User: The target is a winged helix-turn-helix transcriptional regulator from Amycolatopsis: MTNKPDDLLGYVYEWLADQLTERIKSGDLPPMAPLPAERNLAAAYGVSLGTARHATRVLRKRGLVITVRSKGTYVAPQEPDQQ

The starting minibinder is: DEEDEEEEEEEDTEEGEELFQANILVIRYLLRVFRRQPRMTATQRRLARRMAALLRALAVADDRQRRRVRRRMYRFLDRNMDDLQREHQAILNQ

Predicted starting complex, target first:
């Protein structure tokens, strides 16, 4: 809650994507773990639903998550040489 | 038929290609994990055969066949993610 930027020049969705990236890389969100639904993600980080949705798209572009249409979003496995 | 065309158009976008690449990564990862088991369960064997078949089809696919493989992978994950997660967790817990 207290880690959301107050006056950053960047976009809030990039901050959220970076927070989630760190949790994935640290193992707090292990491979194949489900990501919270976007509404719950928005509530947990104090951002709009649109921001949470955008951050999730960033994670997909980074190769860090996958989306299964009827099931939701999951942490993708990480290749060792991508560190 | 029209629904299939709409799905193909969405899948041909940059975002659709990124999802496809992520799904390939997951299937390749899970197949590797299952095949490392000294004895696969019956469920693991069935899932591994299907994942291997998808990856073989992808390896030889032309452009139209590639779209069909993409849809098969989406459907496979959609129908089997609960089983895949359960089997993956069981392996992690041994």
């Amino acid at each position: 809650m207290t880690n959301k930027p107050d006056d950053l020049l960047g976009y809030v969705y990039e901050w959220l994507a970076d927070q989630l990236t760190e949790r994935i890389k640290s193992g707090d969100l292990p491979p194949m773990a489900p990501l919270p639904a976007e509404r719950n993600l928005a509530a947990a980080y104090g951002v709009s639903l649109g921001t949470a949705r955008h951050a999730t798209r960033v994670l997909r572009k980074r190769g860090l998550v996958i989306t299964v249409r009827s099931k939701g979003t999951y942490v993708a496995p990480q290749e060792p040489d991508q560190q | 038929d029209e629904e299939d065309e709409e799905e193909e158009e969405e899948e041909d976008t940059e975002e659709g290609e990124e999802l496809f690449q992520a799904n390939i990564l997951v299937i390749r990862y899970l197949l590797r994990v299952f095949r490392r088991q000294p004895r696969m369960t019956a469920t693991q064997r069935r899932l591994a055969r299907r994942m291997a078949a998808l990856l073989r089809a992808l390896a030889v696919a032309d452009d139209r066949q590639r779209r069909r493989v993409r849809r098969r992978m989406y459907r496979f994950l959609d129908r089997n993610m609960d089983d895949l997660q359960r089997e993956h967790q069981a392996i992690l817990n041994q």

Reply: Every structure and effect described here comes from a computer prediction of the interface, not from measurement.

User: What happens in the first step, Leu77 to Met in the binder?

Reply: Computed binding is essentially unchanged. Leu77, in helix 4, only grazes the target's Val68, and Met makes no lasting contact, so there seems little to gain or lose. The starting design remains the running best.

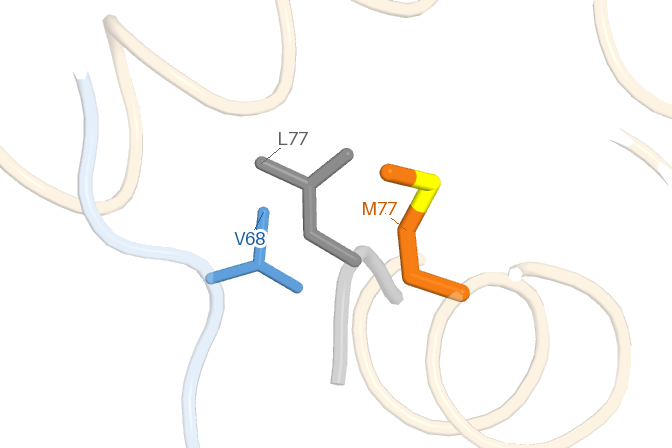
Leu77 to Met near the target's Val68, with the old side chain gray, the new one orange and target residues blue. In every panel, a dashed line is a polar contact in that particular model; the text follows the consensus of the predictions, so the two can differ.

User: What about Leu25 to Arg?

Reply: This is a far better predicted binder and becomes the running best. In helix 2, Leu25 rests against the target's Pro77 and Glu79. Arg instead hydrogen-bonds to the backbone of Gly63 and Pro77, in two separate loops. Its long reach and hydrogen-bond donors probably let it tie together carbonyls that Leu cannot engage. The binder's Glu15 also gains a salt bridge to the target's Lys61.

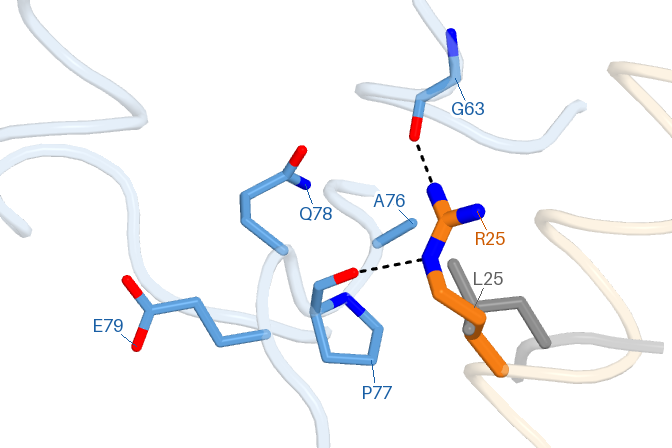
Leu25 to Arg, with the target's Gly63, Pro77 and Glu79.

User: And Glu11 to Asp?

Reply: Computed binding goes down, so Glu stays. Neither side chain holds a contact with the target from this spot in helix 1. The binder's Glu15 and Ala22 lose their contacts with the target's Lys61 and Gly63, but why a shorter acid would cause that is unclear.

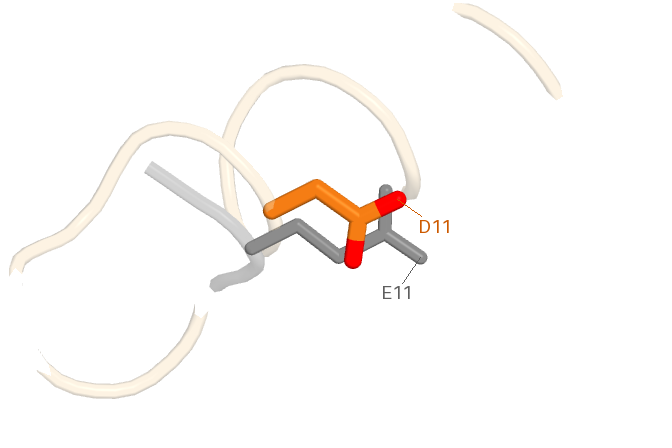
Glu11 to Asp, with no target residue near enough to draw.

User: How does Tyr29 to Leu fare?

Reply: It is predicted to bind worse and is dropped. Tyr29, in helix 2, lies against the target's Pro31 and Pro77. Leu keeps Pro77 but trades Pro31 for Glu79, and the binder shifts position. Aromatic rings pack well on prolines, and Leu may be too small to span both.

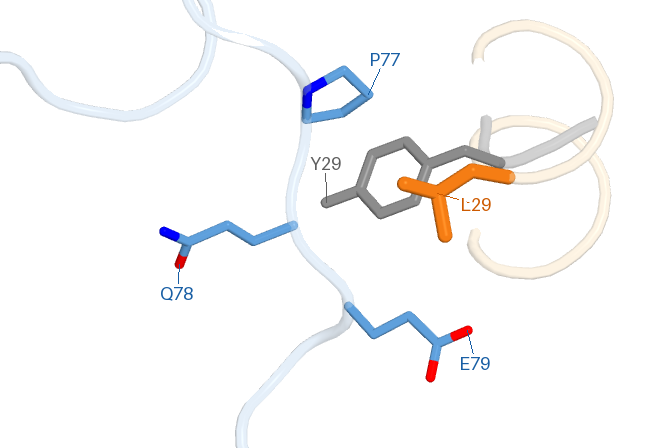
Tyr29 to Leu by the target's Pro77, Gln78 and Glu79, with the old binder overlaid on the new pose.

User: What does Leu30 to Asn do?

Reply: It is predicted to impair binding, so Leu is kept. Both residues touch the target's Met32 from helix 2, but a polar amide is probably a poorer partner for that greasy side chain. Salt bridges to the target's Arg69 and Lys61 also disappear.

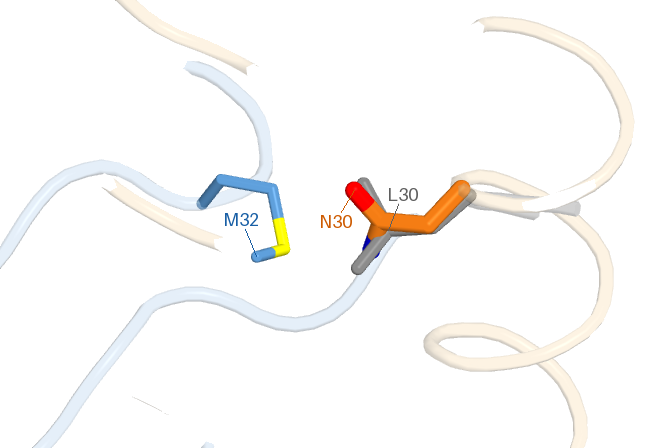
Leu30 to Asn beside the target's Met32.

User: And Leu30 to Lys?

Reply: Computed binding goes down sharply, and Leu again stays. Lys still reaches the target's Met32, but brings a charge to a hydrophobic contact, while helix 2 loses its hold on the target's Lys61 and Gly63. Together, the two replacements suggest that position 30 needs to be nonpolar.

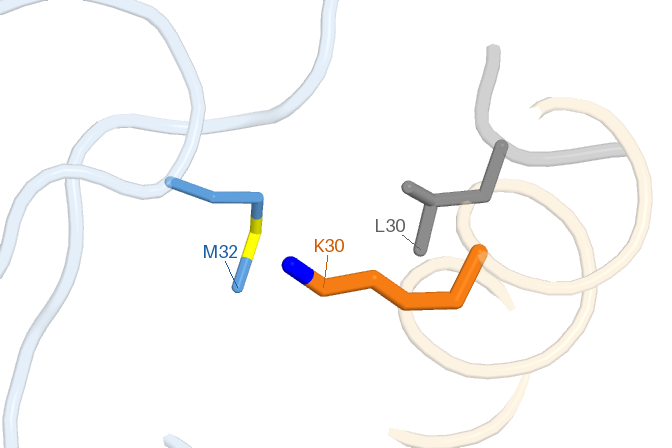
Lys in place of Leu30, next to the target's Met32.

User: What comes of Leu19 to Gln?

Reply: The design is expected to be a stronger binder and becomes the running best, carrying Arg25 and Gln19. Leu19, in helix 2, merely brushes the target's Arg60. Gln packs against it and hydrogen-bonds to the backbone of Arg60, Val65 and Thr67. An amide can both donate and accept hydrogen bonds, which likely suits this exposed backbone at the edge of a strand. The binder's Glu15 also switches its salt bridge from Lys61 to Arg60.

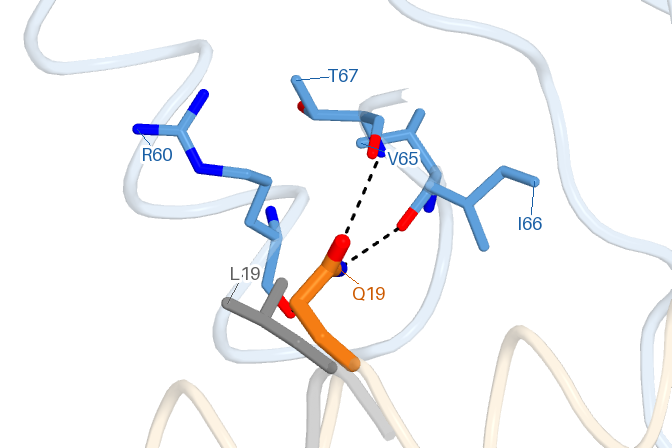
Leu19 to Gln, with the target's Arg60, Val65, Ile66 and Thr67.

User: How about Val26 to Tyr?

Reply: It is a much poorer predicted binder and is discarded. Val26, in helix 2, sits against the target's Ile66, Ala76 and Pro77. Tyr gives up Ala76, reaches the target's Met32 and Tyr74, and hydrogen-bonds to the Met32 backbone. However, the binder's Tyr29 loses Pro31, and its Met81 loses Met32 and Val68. The large ring probably crowds its neighbours out of their places.

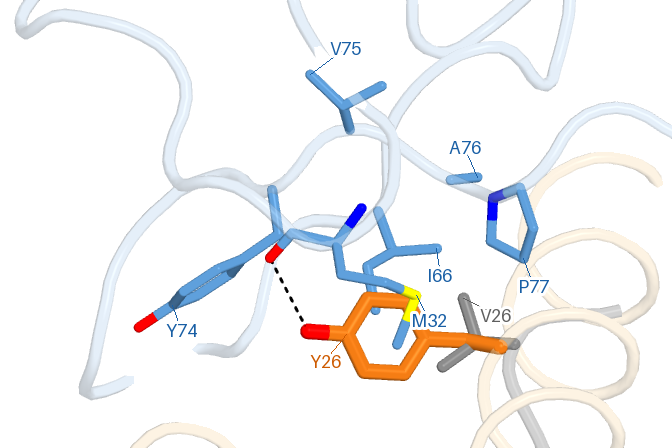
Val26 to Tyr among the target's Met32, Ile66, Tyr74, Ala76 and Pro77.

User: What is the effect of Asp78 to Glu?

Reply: Predicted binding stays about level, so Asp remains. From helix 4, Asp78 hydrogen-bonds to the side chain and backbone of the target's Ser70. The longer Glu instead touches Val68 and forms a salt bridge with Arg69, apparently an even trade along the same stretch of target.

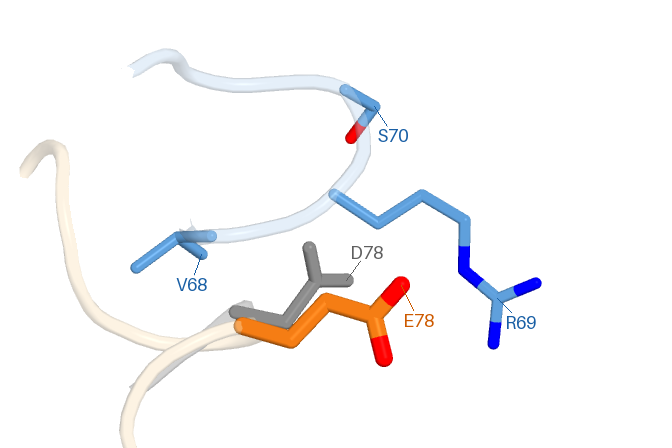
Asp78 to Glu, with the target's Val68, Arg69 and Ser70.

User: What does Tyr29 to Leu do now that Gln19 is present?

Reply: Again it is predicted to bind worse, and Tyr stays. Leu lets go of the target's Pro31 and lies along Pro77, Gln78 and Glu79. The binder moves, and its Gln19 loses the hydrogen bonds to Arg60 and Val65. This supports the idea that the ring helps seat helix 2.

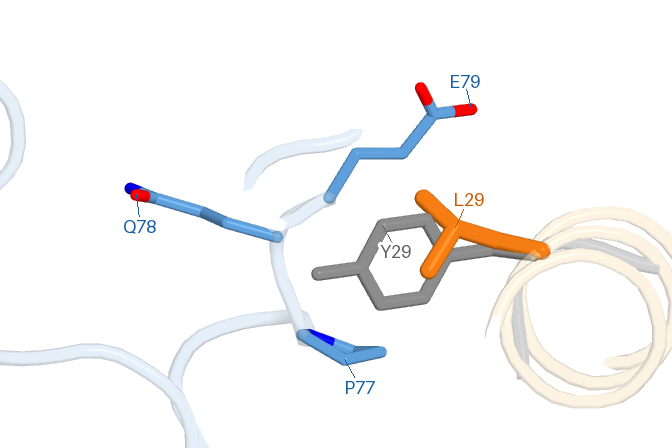
Tyr29 to Leu near the target's Pro77, Gln78 and Glu79, with the old binder superimposed on the new pose.

User: And Glu11 to Asp in this running best?

Reply: This time computed binding hardly moves, and Glu is retained. Neither residue engages the target, and the other contacts hold. The earlier drop therefore seems not to reflect a general need for Glu here.

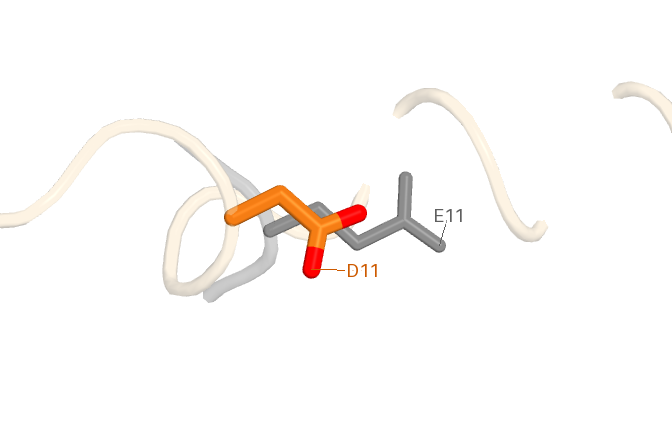
Asp replacing Glu11, with no target residue close enough to show.

User: What about Gln85 to Ile?

Reply: It is predicted to bind about equally well, leaving the running best unchanged. Gln85, in helix 4, hydrogen-bonds to the backbone of the target's Met32 and leans on the target's Tyr74. Ile loses that bond but packs against both residues, which may compensate.

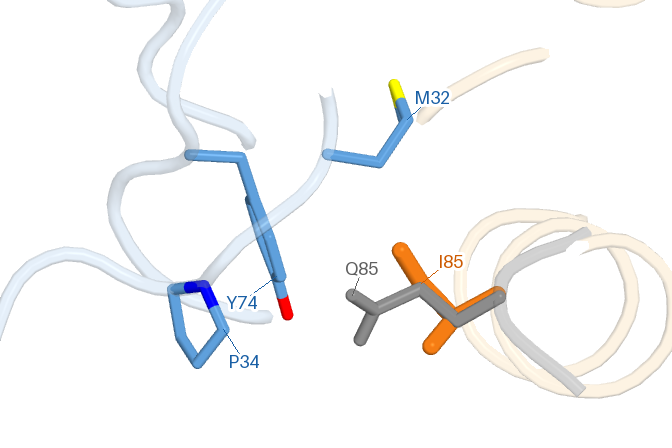
Gln85 to Ile, with the target's Met32, Pro34 and Tyr74.

User: How does Asp4 to Tyr turn out?

Reply: There is no clear change in predicted binding, so Asp stays. This position, near the start of helix 1, has no stable contact with the target before or after, so the ring appears to have nothing to work with.

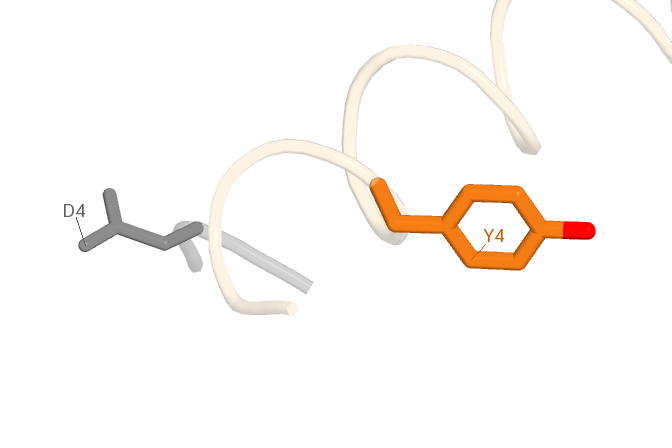
Asp4 to Tyr, with the old binder overlaid on the new pose and no target residue near enough to draw.

User: And Gln85 to Arg?

Reply: Computed binding holds steady, and Gln is kept. Arg preserves the hydrogen bond to the backbone of the target's Met32 and the contact with Tyr74, and adds Pro34. It seems to do much the same job as Gln despite its charge.

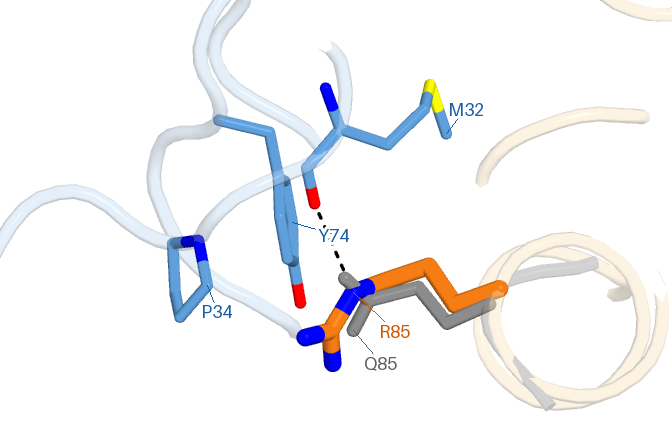
Gln85 to Arg beside the target's Met32, Pro34 and Tyr74.

User: What happens with Ala22 to Val?

Reply: The result is expected to be a weaker binder, so Ala stays. Ala22, in helix 2, fits against the target's Gly63. Val also touches Ile66, but the binder's Gln19, one helical turn away, loses its packing and hydrogen bond with the target's Arg60. The branched side chain probably props the helix away from the surface.

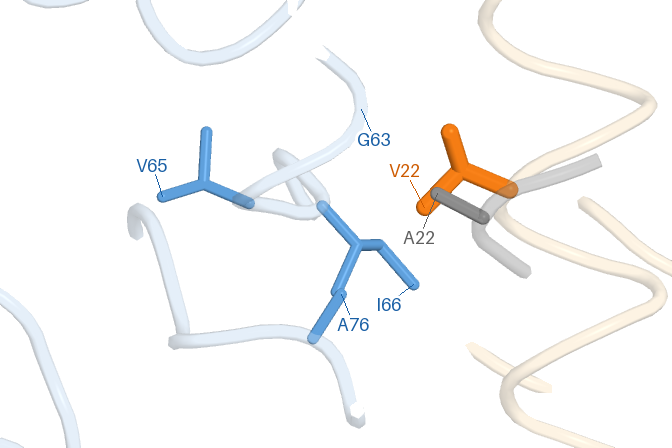
Ala22 to Val, with the target's Gly63, Val65, Ile66 and Ala76.

User: And Gln85 to Met?

Reply: It is neither a better nor a poorer predicted binder, and Gln remains. Like Ile, Met exchanges the backbone hydrogen bond for packing on the target's Met32 while keeping Tyr74. All four residues seen here touch that tyrosine, which may matter more than their polarity.

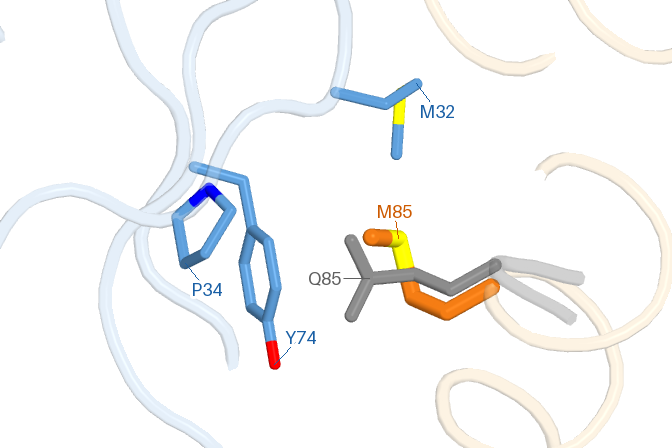
Gln85 to Met near the target's Met32, Pro34 and Tyr74.

User: Which design is best overall?

Reply: The one combining Leu25 to Arg with Leu19 to Gln. It is predicted to bind far better than the starting design, and its interface is modelled with confidence.

Its sequence is: DEEDEEEEEEEDTEEGEEQFQANIRVIRYLLRVFRRQPRMTATQRRLARRMAALLRALAVADDRQRRRVRRRMYRFLDRNMDDLQREHQAILNQ

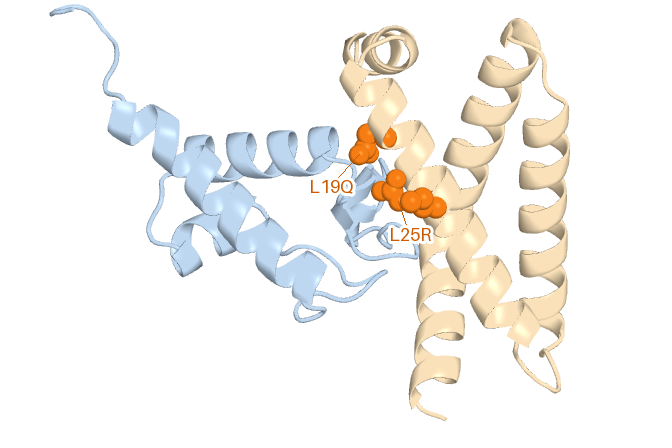
The whole final complex, with the target pale blue, the binder pale orange and the side chains that differ from the start as orange spheres.

User: What does this target want from a binder?

Reply: The predictions favor a closely seated helix 2 with polar side chains that reach the target's backbone. Gln19 bonds to Arg60, Val65 and Thr67, while Arg25 links Gly63 and Pro77 and, in the final design, forms a salt bridge with Glu79. Around them, the binder does best with small Ala22 against Gly63, compact Val26 against Ile66, Ala76 and Pro77, aromatic Tyr29 across Pro31 and Pro77, and nonpolar Leu30 on Met32.

Helix 4 appears more forgiving where tested: position 78 accepts either acid, and position 85 takes Gln, Ile, Arg or Met. The binder's Met81 packs on the target's Met32 and Tyr74, and its Glu7, Glu15 and Asp82 pair with Arg69, Arg60 and Lys71, though none of these four is varied.

The predictions argue against extra bulk at 22 or 26, swapping the ring at 29 for Leu, and polar or charged residues at 30. Replacements at 4, 11 and 77, which have little or no contact with the target, bring no predicted gain.